The target is a CdiI immunity protein domain-containing protein from Pseudomonadota. Its site combines helical and loop surfaces, with exposed aromatic and leucine side chains, prolines and several acidic residues.

Target sequence: MMVPNTPLVFKRMCQNFGPDLGEFVSSWEDLSLLALHNLEISEARSLAPFIEDLLSGRYSDEDLKEFWWTMPVTTVFDSGNEVRRLLQQIREALTQPPYAEKR

The starting design was an 83-residue minibinder with two helices: EEEEEEEEEIRYYRKLVKLLKRIYRNYKKKFGKLKYKHEGNEEEYDPEYTEEKLEYYEEALDYLLDFIEKAREREEEEEEEEQ

Computed backbone of the complex, before any changes:
Amino acid sequence: MMVPNTPLVFKRMCQNFGPDLGEFVSSWEDLSLLALHNLEISEARSLAPFIEDLLSGRYSDEDLKEFWWTMPVTTVFDSGNEVRRLLQQIREALTQPPYAEKR
Amino acid sequence: EEEEEEEEEIRYYRKLVKLLKRIYRNYKKKFGKLKYKHEGNEEEYDPEYTEEKLEYYEEALDYLLDFIEKAREREEEEEEEEQ
Repeated sequence: MMVPNTPLVFKRMCQNFGPDLGEFVSSWEDLSLLALHNLEISEARSLAPFIEDLLSGRYSDEDLKEFWWTMPVTTVFDSGNEVRRLLQQIREALTQPPYAEKR
Repeated sequence: EEEEEEEEEIRYYRKLVKLLKRIYRNYKKKFGKLKYKHEGNEEEYDPEYTEEKLEYYEEALDYLLDFIEKAREREEEEEEEEQ
């Protein structure tokens, strides 16, 4: 695993993903809303550099799957592609209000 | 521009409220049925876990609805000042 330090905020975000959510949450967009729902705006913004690093192309799907399994999550994805998709959706959410910086 | 950003922010939090209410209602249904209708896997239907989640989402919703109400009050004040 090439990620040296995982921010505590990222781990708090991961705790939002419980085992029942596949039944209750039907879209990647809704999962990204859930991921960020209990973070202050500044906390959520602080995730952006870390998420960009995870999506930088340096990590394979298998790397991301293994990384996700080290997080305090109870929702397990079948593939690293799904982890990547979720991270991409969170990154997109961070570019939108209320998280986006004013241009 | 600031008014548009505040409206988008309020719209975001309203979408979040709708999502959290849906999750809360689903946990409430599970909690009510797990105690006397299911013999399924106890890990999957843990009533203590479900009760903890109900409390969490109820508190999160209370906080978020208060936040939205305060944001609406600020928006109304700004509109009145512009008028």

Its first helix ran from target Pro98 and Tyr99, past Leu33, Leu34 and His37, to Phe24 and Asp20. All structures here were predicted, and each effect was read from a computed score of the interface, not from an experiment. Each variant was made from the baseline, the best design up to that point.

The first variant combined E5Q and Y12D. Binder Glu5 had rested against target Lys102, while Tyr12 lay on target Leu33, Pro98 and Tyr99 and hydrogen-bonded to Tyr99. Computed binding dropped sharply, and no reliable complex was predicted. A short, charged aspartate probably could not replace a ring on this largely nonpolar patch, although the two mutations were not separated.

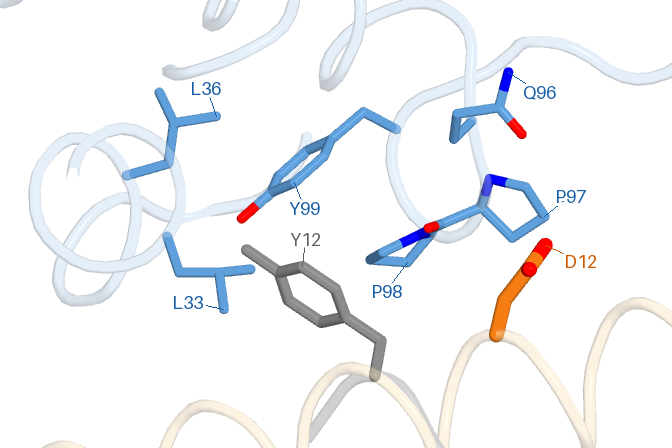
Y12D overlaid on the earlier pose, with the old side chain gray, the new one orange and target residues, including Leu33, Pro98 and Tyr99, blue. These views use one predicted model apiece and draw its polar contacts as dashes; only those that persist from model to model count as bonds in the text.

Y13E, N26I and K30R came next. Binder Tyr13 had touched target Pro98, Asn26 and Lys30 had touched target Phe24, and Lys30 formed salt bridges with target Asp20 and Glu23. The score was essentially unchanged, and the baseline stayed. Ile26 and Arg30 kept their predecessors' contacts, while Glu13 had no lasting one. Binder Tyr27 gained packing and a backbone hydrogen bond at target Pro19, so gains and losses may have cancelled.

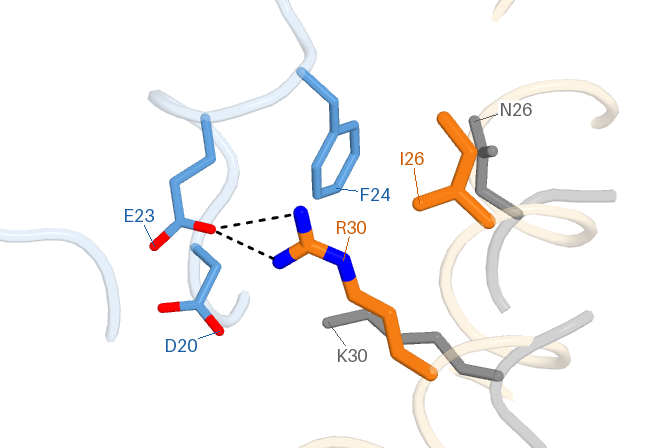
K30R and N26I beside target Asp20, Glu23 and Phe24.

E5S, E9S and N26G shortened binder side chains that had leaned on target Lys102, Pro98 and Phe24, respectively. This variant was expected to be a stronger binder and became the baseline. Ser9 still packed against Pro98, whereas Ser5 only grazed target Pro97 and Gly26 only grazed Phe24. Removing two glutamates may have eased repulsion from an acidic target, but no single mutation could be credited.

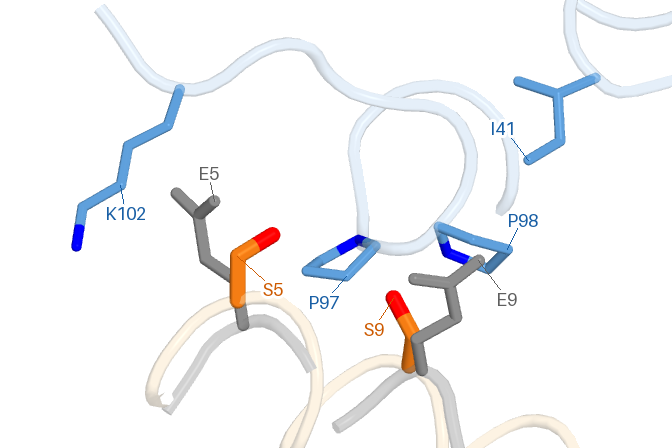
E9S and E5S near target Pro97, Pro98 and Lys102.

Y27R replaced a binder tyrosine that lay against target Asp20 and Phe24. The calculation strongly disfavored it and could not place the binder with confidence. Although arginine might complement Asp20, its flexible, charged side chain was probably a poor substitute for an aromatic ring against Phe24.

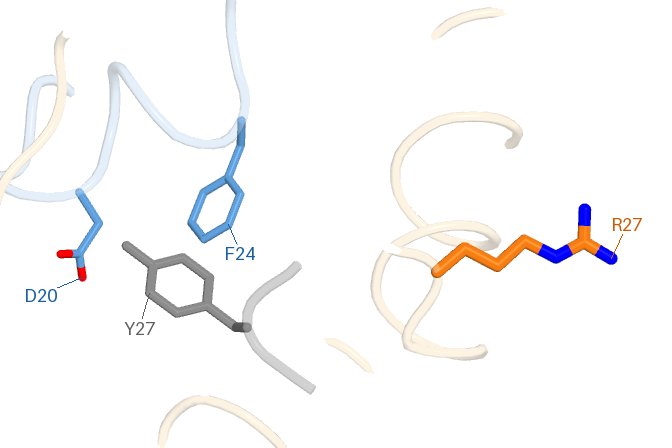
Y27R overlaid on the earlier pose, with target Asp20 and Phe24.

L19F enlarged a binder residue seated on target Asp30, Leu33 and Leu34. Computed binding hardly moved, and the mutation was not kept. Phe19 held those contacts and reached target Val25, and binder Tyr27 gained a hydrogen bond to Asp20. However, binder Ile23 left Val25 and Tyr49 left target Pro19, suggesting that the ring fitted but mostly redistributed the packing.

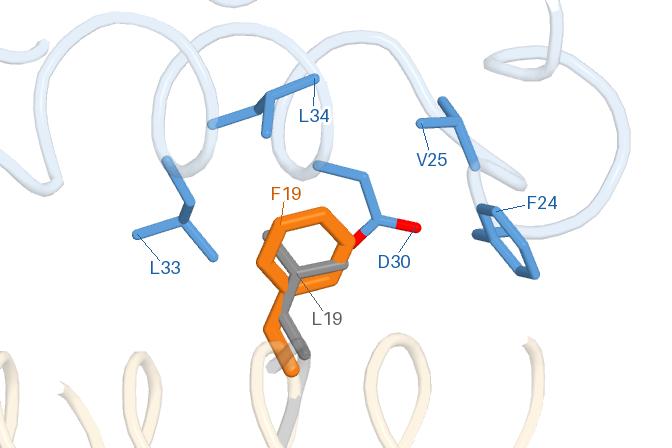
L19F among target Val25, Asp30, Leu33 and Leu34.

L19Y was paired with G26A, changing the same leucine and the binder glycine that skimmed target Phe24. The pair was far inferior by the score and gave no dependable pose. Since phenylalanine had been tolerated at 19 and larger residues at 26, the tyrosine hydroxyl was the likelier problem, perhaps being costly to bury near the target's leucines.

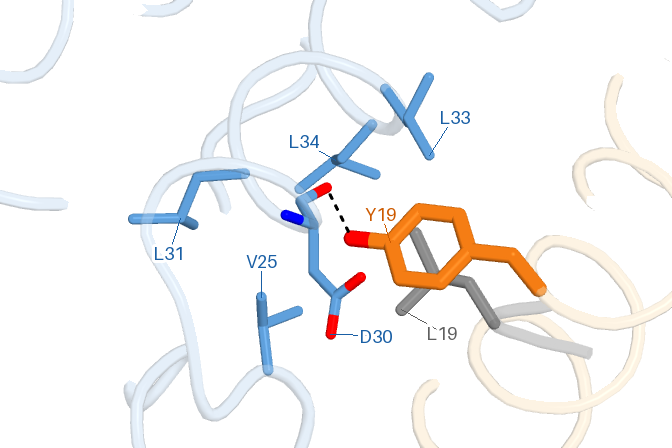
L19Y with target Val25, Asp30, Leu33 and Leu34.

E1S and K35Q altered two binder residues with no consistent target contact, one at the N-terminus and one in the first helix. Computed binding went up, and both were carried forward. Neither new residue engaged the target, so the contacts did not explain the gain.

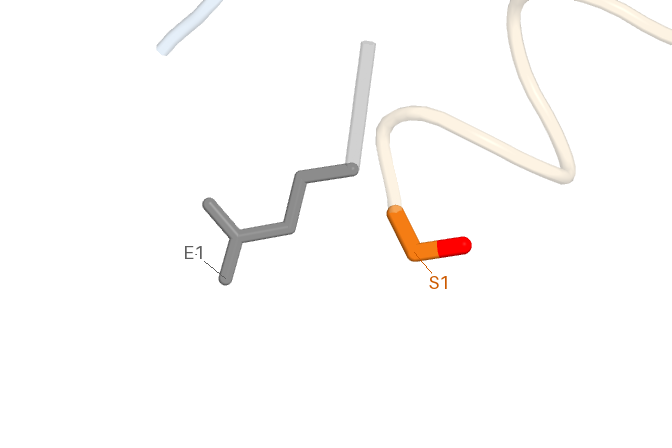
E1S, with the old binder overlaid on the new pose and no target residue near enough to draw.

Another variant joined Y27R, Y56D and E81A. Binder Tyr27 had packed on target Asp20 and Phe24 and hydrogen-bonded to Asp20. Tyr56, in the second helix, had lain on target His37 and hydrogen-bonded to it and Asn38, while Glu81 had no regular partner. The variant was expected to be a much weaker binder, and its placement was uncertain. Y27R alone had done as much, so the other mutations could not be judged.

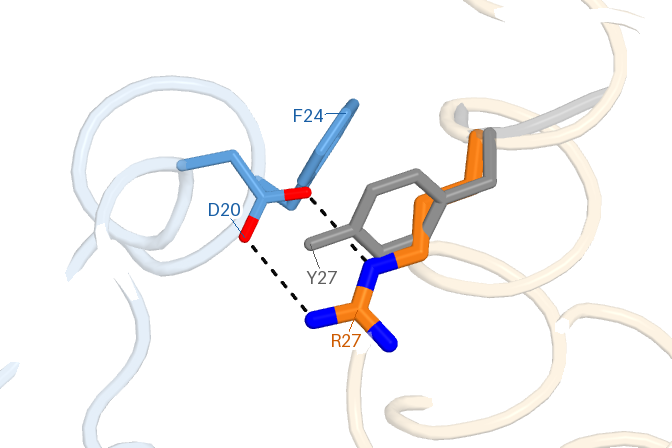
Y27R next to target Asp20 and Phe24.

E78L changed a residue late in the binder's second helix that made no persistent target contact. It was favored by the calculation and entered the baseline. Leu78 also stayed clear of the target, but contacts shifted elsewhere. Binder Ile23 moved from target Phe24 to Leu21, Tyr27 traded packing on Asp20 for a hydrogen bond to the Pro19 backbone, and Lys30 touched Asp20 without its former salt bridge. The benefit was presumably indirect, perhaps through helix stability or reduced negative charge.

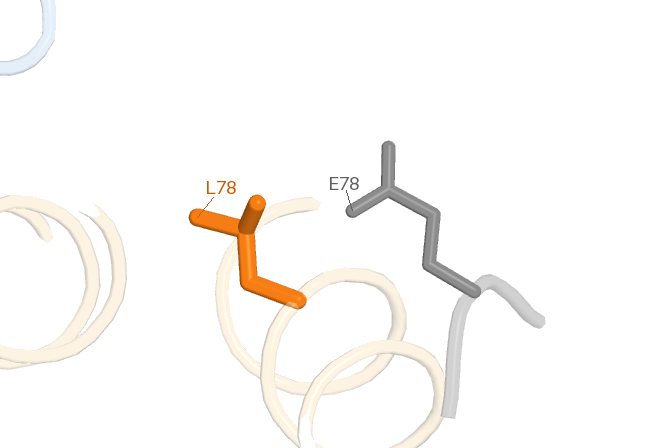
E78L, with the old binder overlaid on the new pose and no target residue within drawing range.

K15R, K30R and F67H were tested together. Binder Lys15 had paired with target Glu29, Lys30 had paired with target Glu23 and touched Asp20 and Phe24, and Phe67 had lain on target His37 and Asn38. The variant was about level by the score and was set aside. Arg15 added a salt bridge to target Asp30 and packing on Glu29 and Leu33, Arg30 added a bridge to Asp20, and His67 kept only His37. The extra ion pairs may have been worth little in competition with water, or been offset by the loss at 67.

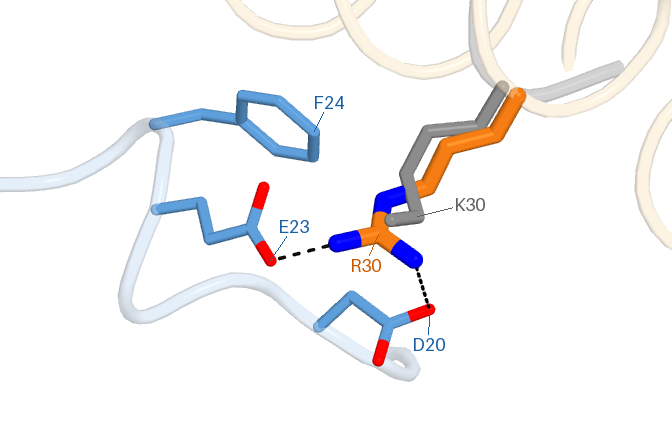
K30R facing target Asp20, Glu23 and Phe24.

L19F then reappeared with R22M and K30H. Binder Leu19 had covered target Val25, Asp30, Leu33 and Leu34, Arg22 had bonded to target Asp30 and the Phe24 backbone, and Lys30 had sat on Asp20 and Phe24 while pairing with Glu23. The combination was expected to help and became the baseline. Phe19 covered Asp30, Leu33 and Leu34, Met22 just brushed Phe24, and His30 packed on Asp20 and Phe24 with a hydrogen bond to Asp20. Binder Ile23 returned to Phe24 at the expense of its other contacts, and Tyr56 bonded to the backbone of target Gln15. Better fit around Phe24 may have outweighed the lost salt bridges.

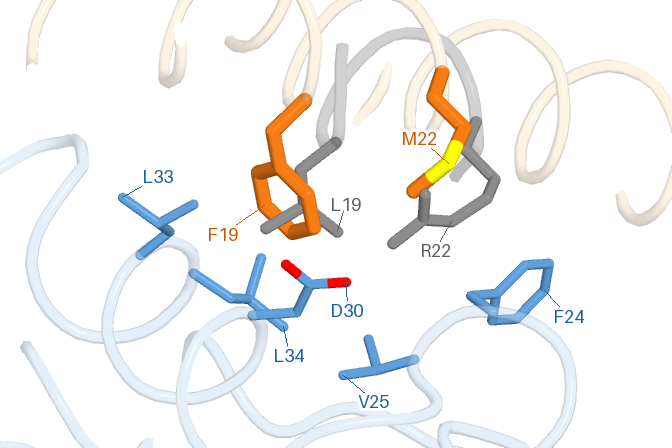
L19F and R22M around target Phe24, Val25, Asp30, Leu33 and Leu34.

H30K alone restored lysine where the binder histidine had met target Asp20 and Phe24. Computed binding fell steeply. Lys30 touched both and regained the Glu23 salt bridge, but lacked histidine's hydrogen bond to Asp20. Binder Lys53 also left target Pro19, and Tyr56 lost its bonds to the backbone of target Gln15 and Asn16. In this background, the compact ring apparently helped to seat the second helix as well.

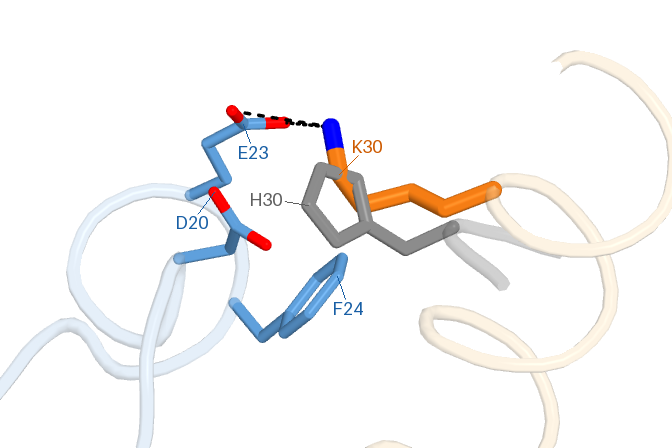
H30K with target Asp20, Glu23 and Phe24.

F19L, H30K and D62Q formed the next variant. Binder Phe19 had rested on target Asp30, Leu33 and Leu34, His30 on Asp20 and Phe24, and Asp62 had no stable contact. It was inferior by the score. Lys30 again paired with Glu23, Gln62 stayed uninvolved, and Leu19 and binder Ile23 both reached target Val25. The drop was smaller than with H30K alone, hinting that lysine at 30 was easier to accommodate alongside Leu19, though D62Q could have contributed.

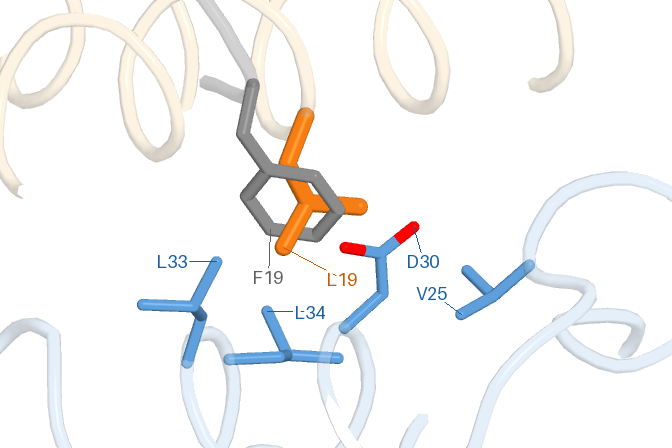
F19L against target Val25, Asp30, Leu33 and Leu34.

H30K was also combined with E69A, changing the histidine on target Asp20 and Phe24 and a binder glutamate outside the interface. The calculation disfavored this heavily. Ala69 found no partner, and binder Lys53 and Tyr56 lost the same contacts as with H30K alone. Binder Tyr63 gained a hydrogen bond to target Asn38, which evidently did not compensate.

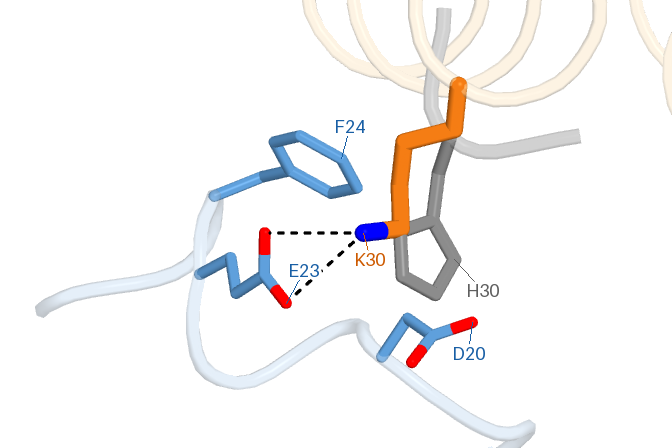
H30K near target Asp20, Glu23 and Phe24.

M22R and Y27R put arginines on the binder where methionine had skimmed target Phe24 and tyrosine had packed against it. The result was expected to be a far weaker binder. Arg22 recovered its bonds to target Asp30 and the Phe24 backbone, and Arg27 touched Phe24 and formed a salt bridge with Asp20. Binder His30 lost its hold on Asp20, however, so Arg27 may have displaced a useful contact while also removing a ring.

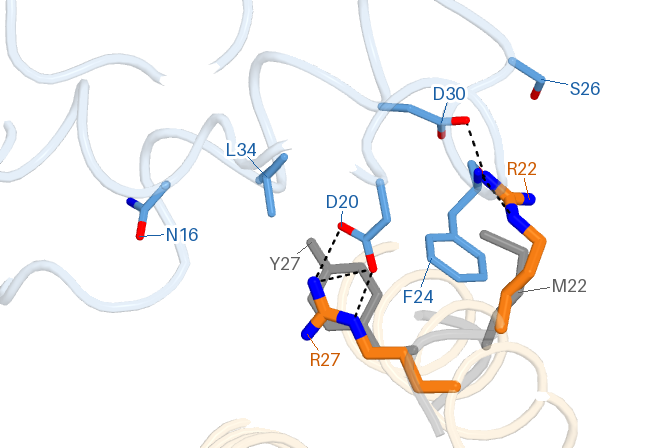
Y27R and M22R with target Asp20, Phe24 and Asp30.

Y27R was then tried by itself on this baseline, where the tyrosine's packing partner was target Phe24. It was expected to hurt badly, and no trustworthy pose emerged. The tyrosine had no hydrogen bond to the target here, which pointed to ring packing as its main contribution.

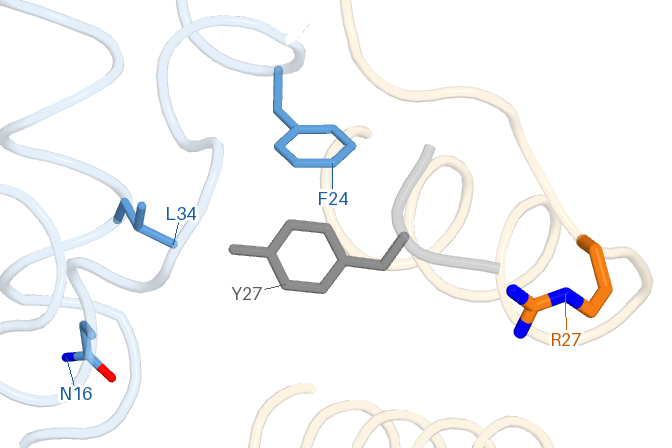
Y27R overlaid on the earlier pose, with target Asn16, Phe24 and Leu34.

E2F, L16F and Y27E changed a binder glutamate paired with target Lys102, a leucine on target Leu33 and the tyrosine on Phe24. Computed binding went down by a wide margin, with no well-defined complex. Glutamate at 27 would remove the ring and bring negative charge near target Asp20, a plausible cause, but the two phenylalanines were never tested separately.

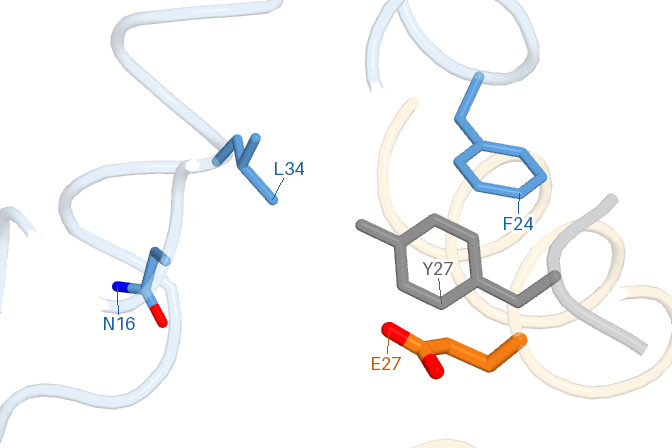
Y27E beside target Asn16, Phe24 and Leu34.

E6T, Y27R and L54I involved a binder glutamate that just reached target Lys102, the tyrosine on Phe24 and a leucine with no sustained target contact. This variant was greatly inferior by the score and lacked a convincing pose. Y27R was probably enough to account for that, leaving the other two mutations unresolved.

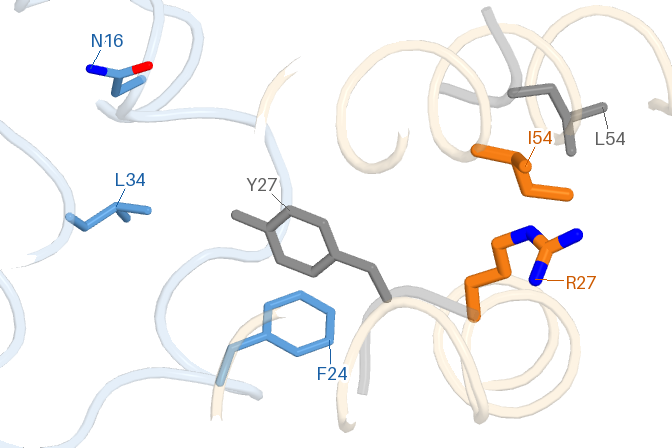
Y27R and L54I overlaid on the earlier pose, with target Asn16, Phe24 and Leu34.

The best design overall carried E1S, E5S, E9S, L19F, R22M, N26G, K30H, K35Q and E78L. It had a confidently modelled interface and was predicted to bind far more strongly than the start.

Final sequence: SEEESEEESIRYYRKLVKFLKMIYRGYKKHFGKLQYKHEGNEEEYDPEYTEEKLEYYEEALDYLLDFIEKAREREEELEEEEQ

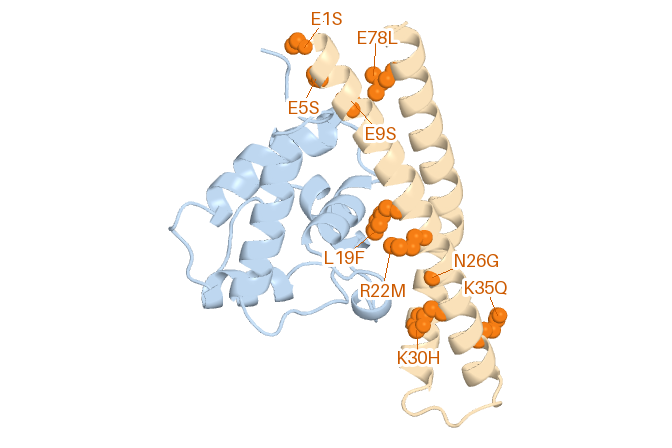
The whole final complex, with the target pale blue, the binder pale orange and side chains that differ from the start as orange spheres.

The predictions favored a binder that surrounded target Phe24 with Ile23, Tyr27 and His30, the histidine also hydrogen-bonding to target Asp20. Tyr27 and His30 had the clearest support from single mutations. Binder position 19 suited a nonpolar leucine or phenylalanine over target Leu33 and Leu34, with Leu16 and Leu20 continuing that face across Leu33 and His37. Tyr12 covered target Pro98 and Tyr99, and serine sufficed at nearby positions 5 and 9.

On the second helix, binder Lys53, Tyr56 and Tyr57 held the target loop around Pro19, the tyrosines bonding to its backbone, and Phe67 lay on His37 and Asn38. Binder Glu2, Lys15 and Arg74 paired with target Lys102, Glu29 and Glu40. None of these contacts was tested in isolation.

The calculation argued against a charged residue at binder position 27, against lysine at 30 in the final background and, less certainly, against aspartate at 12 or tyrosine at 19. Despite the site's many acidic residues, variants that added salt bridges to them gave no predicted gain, least of all when they gave up a ring beside target Phe24.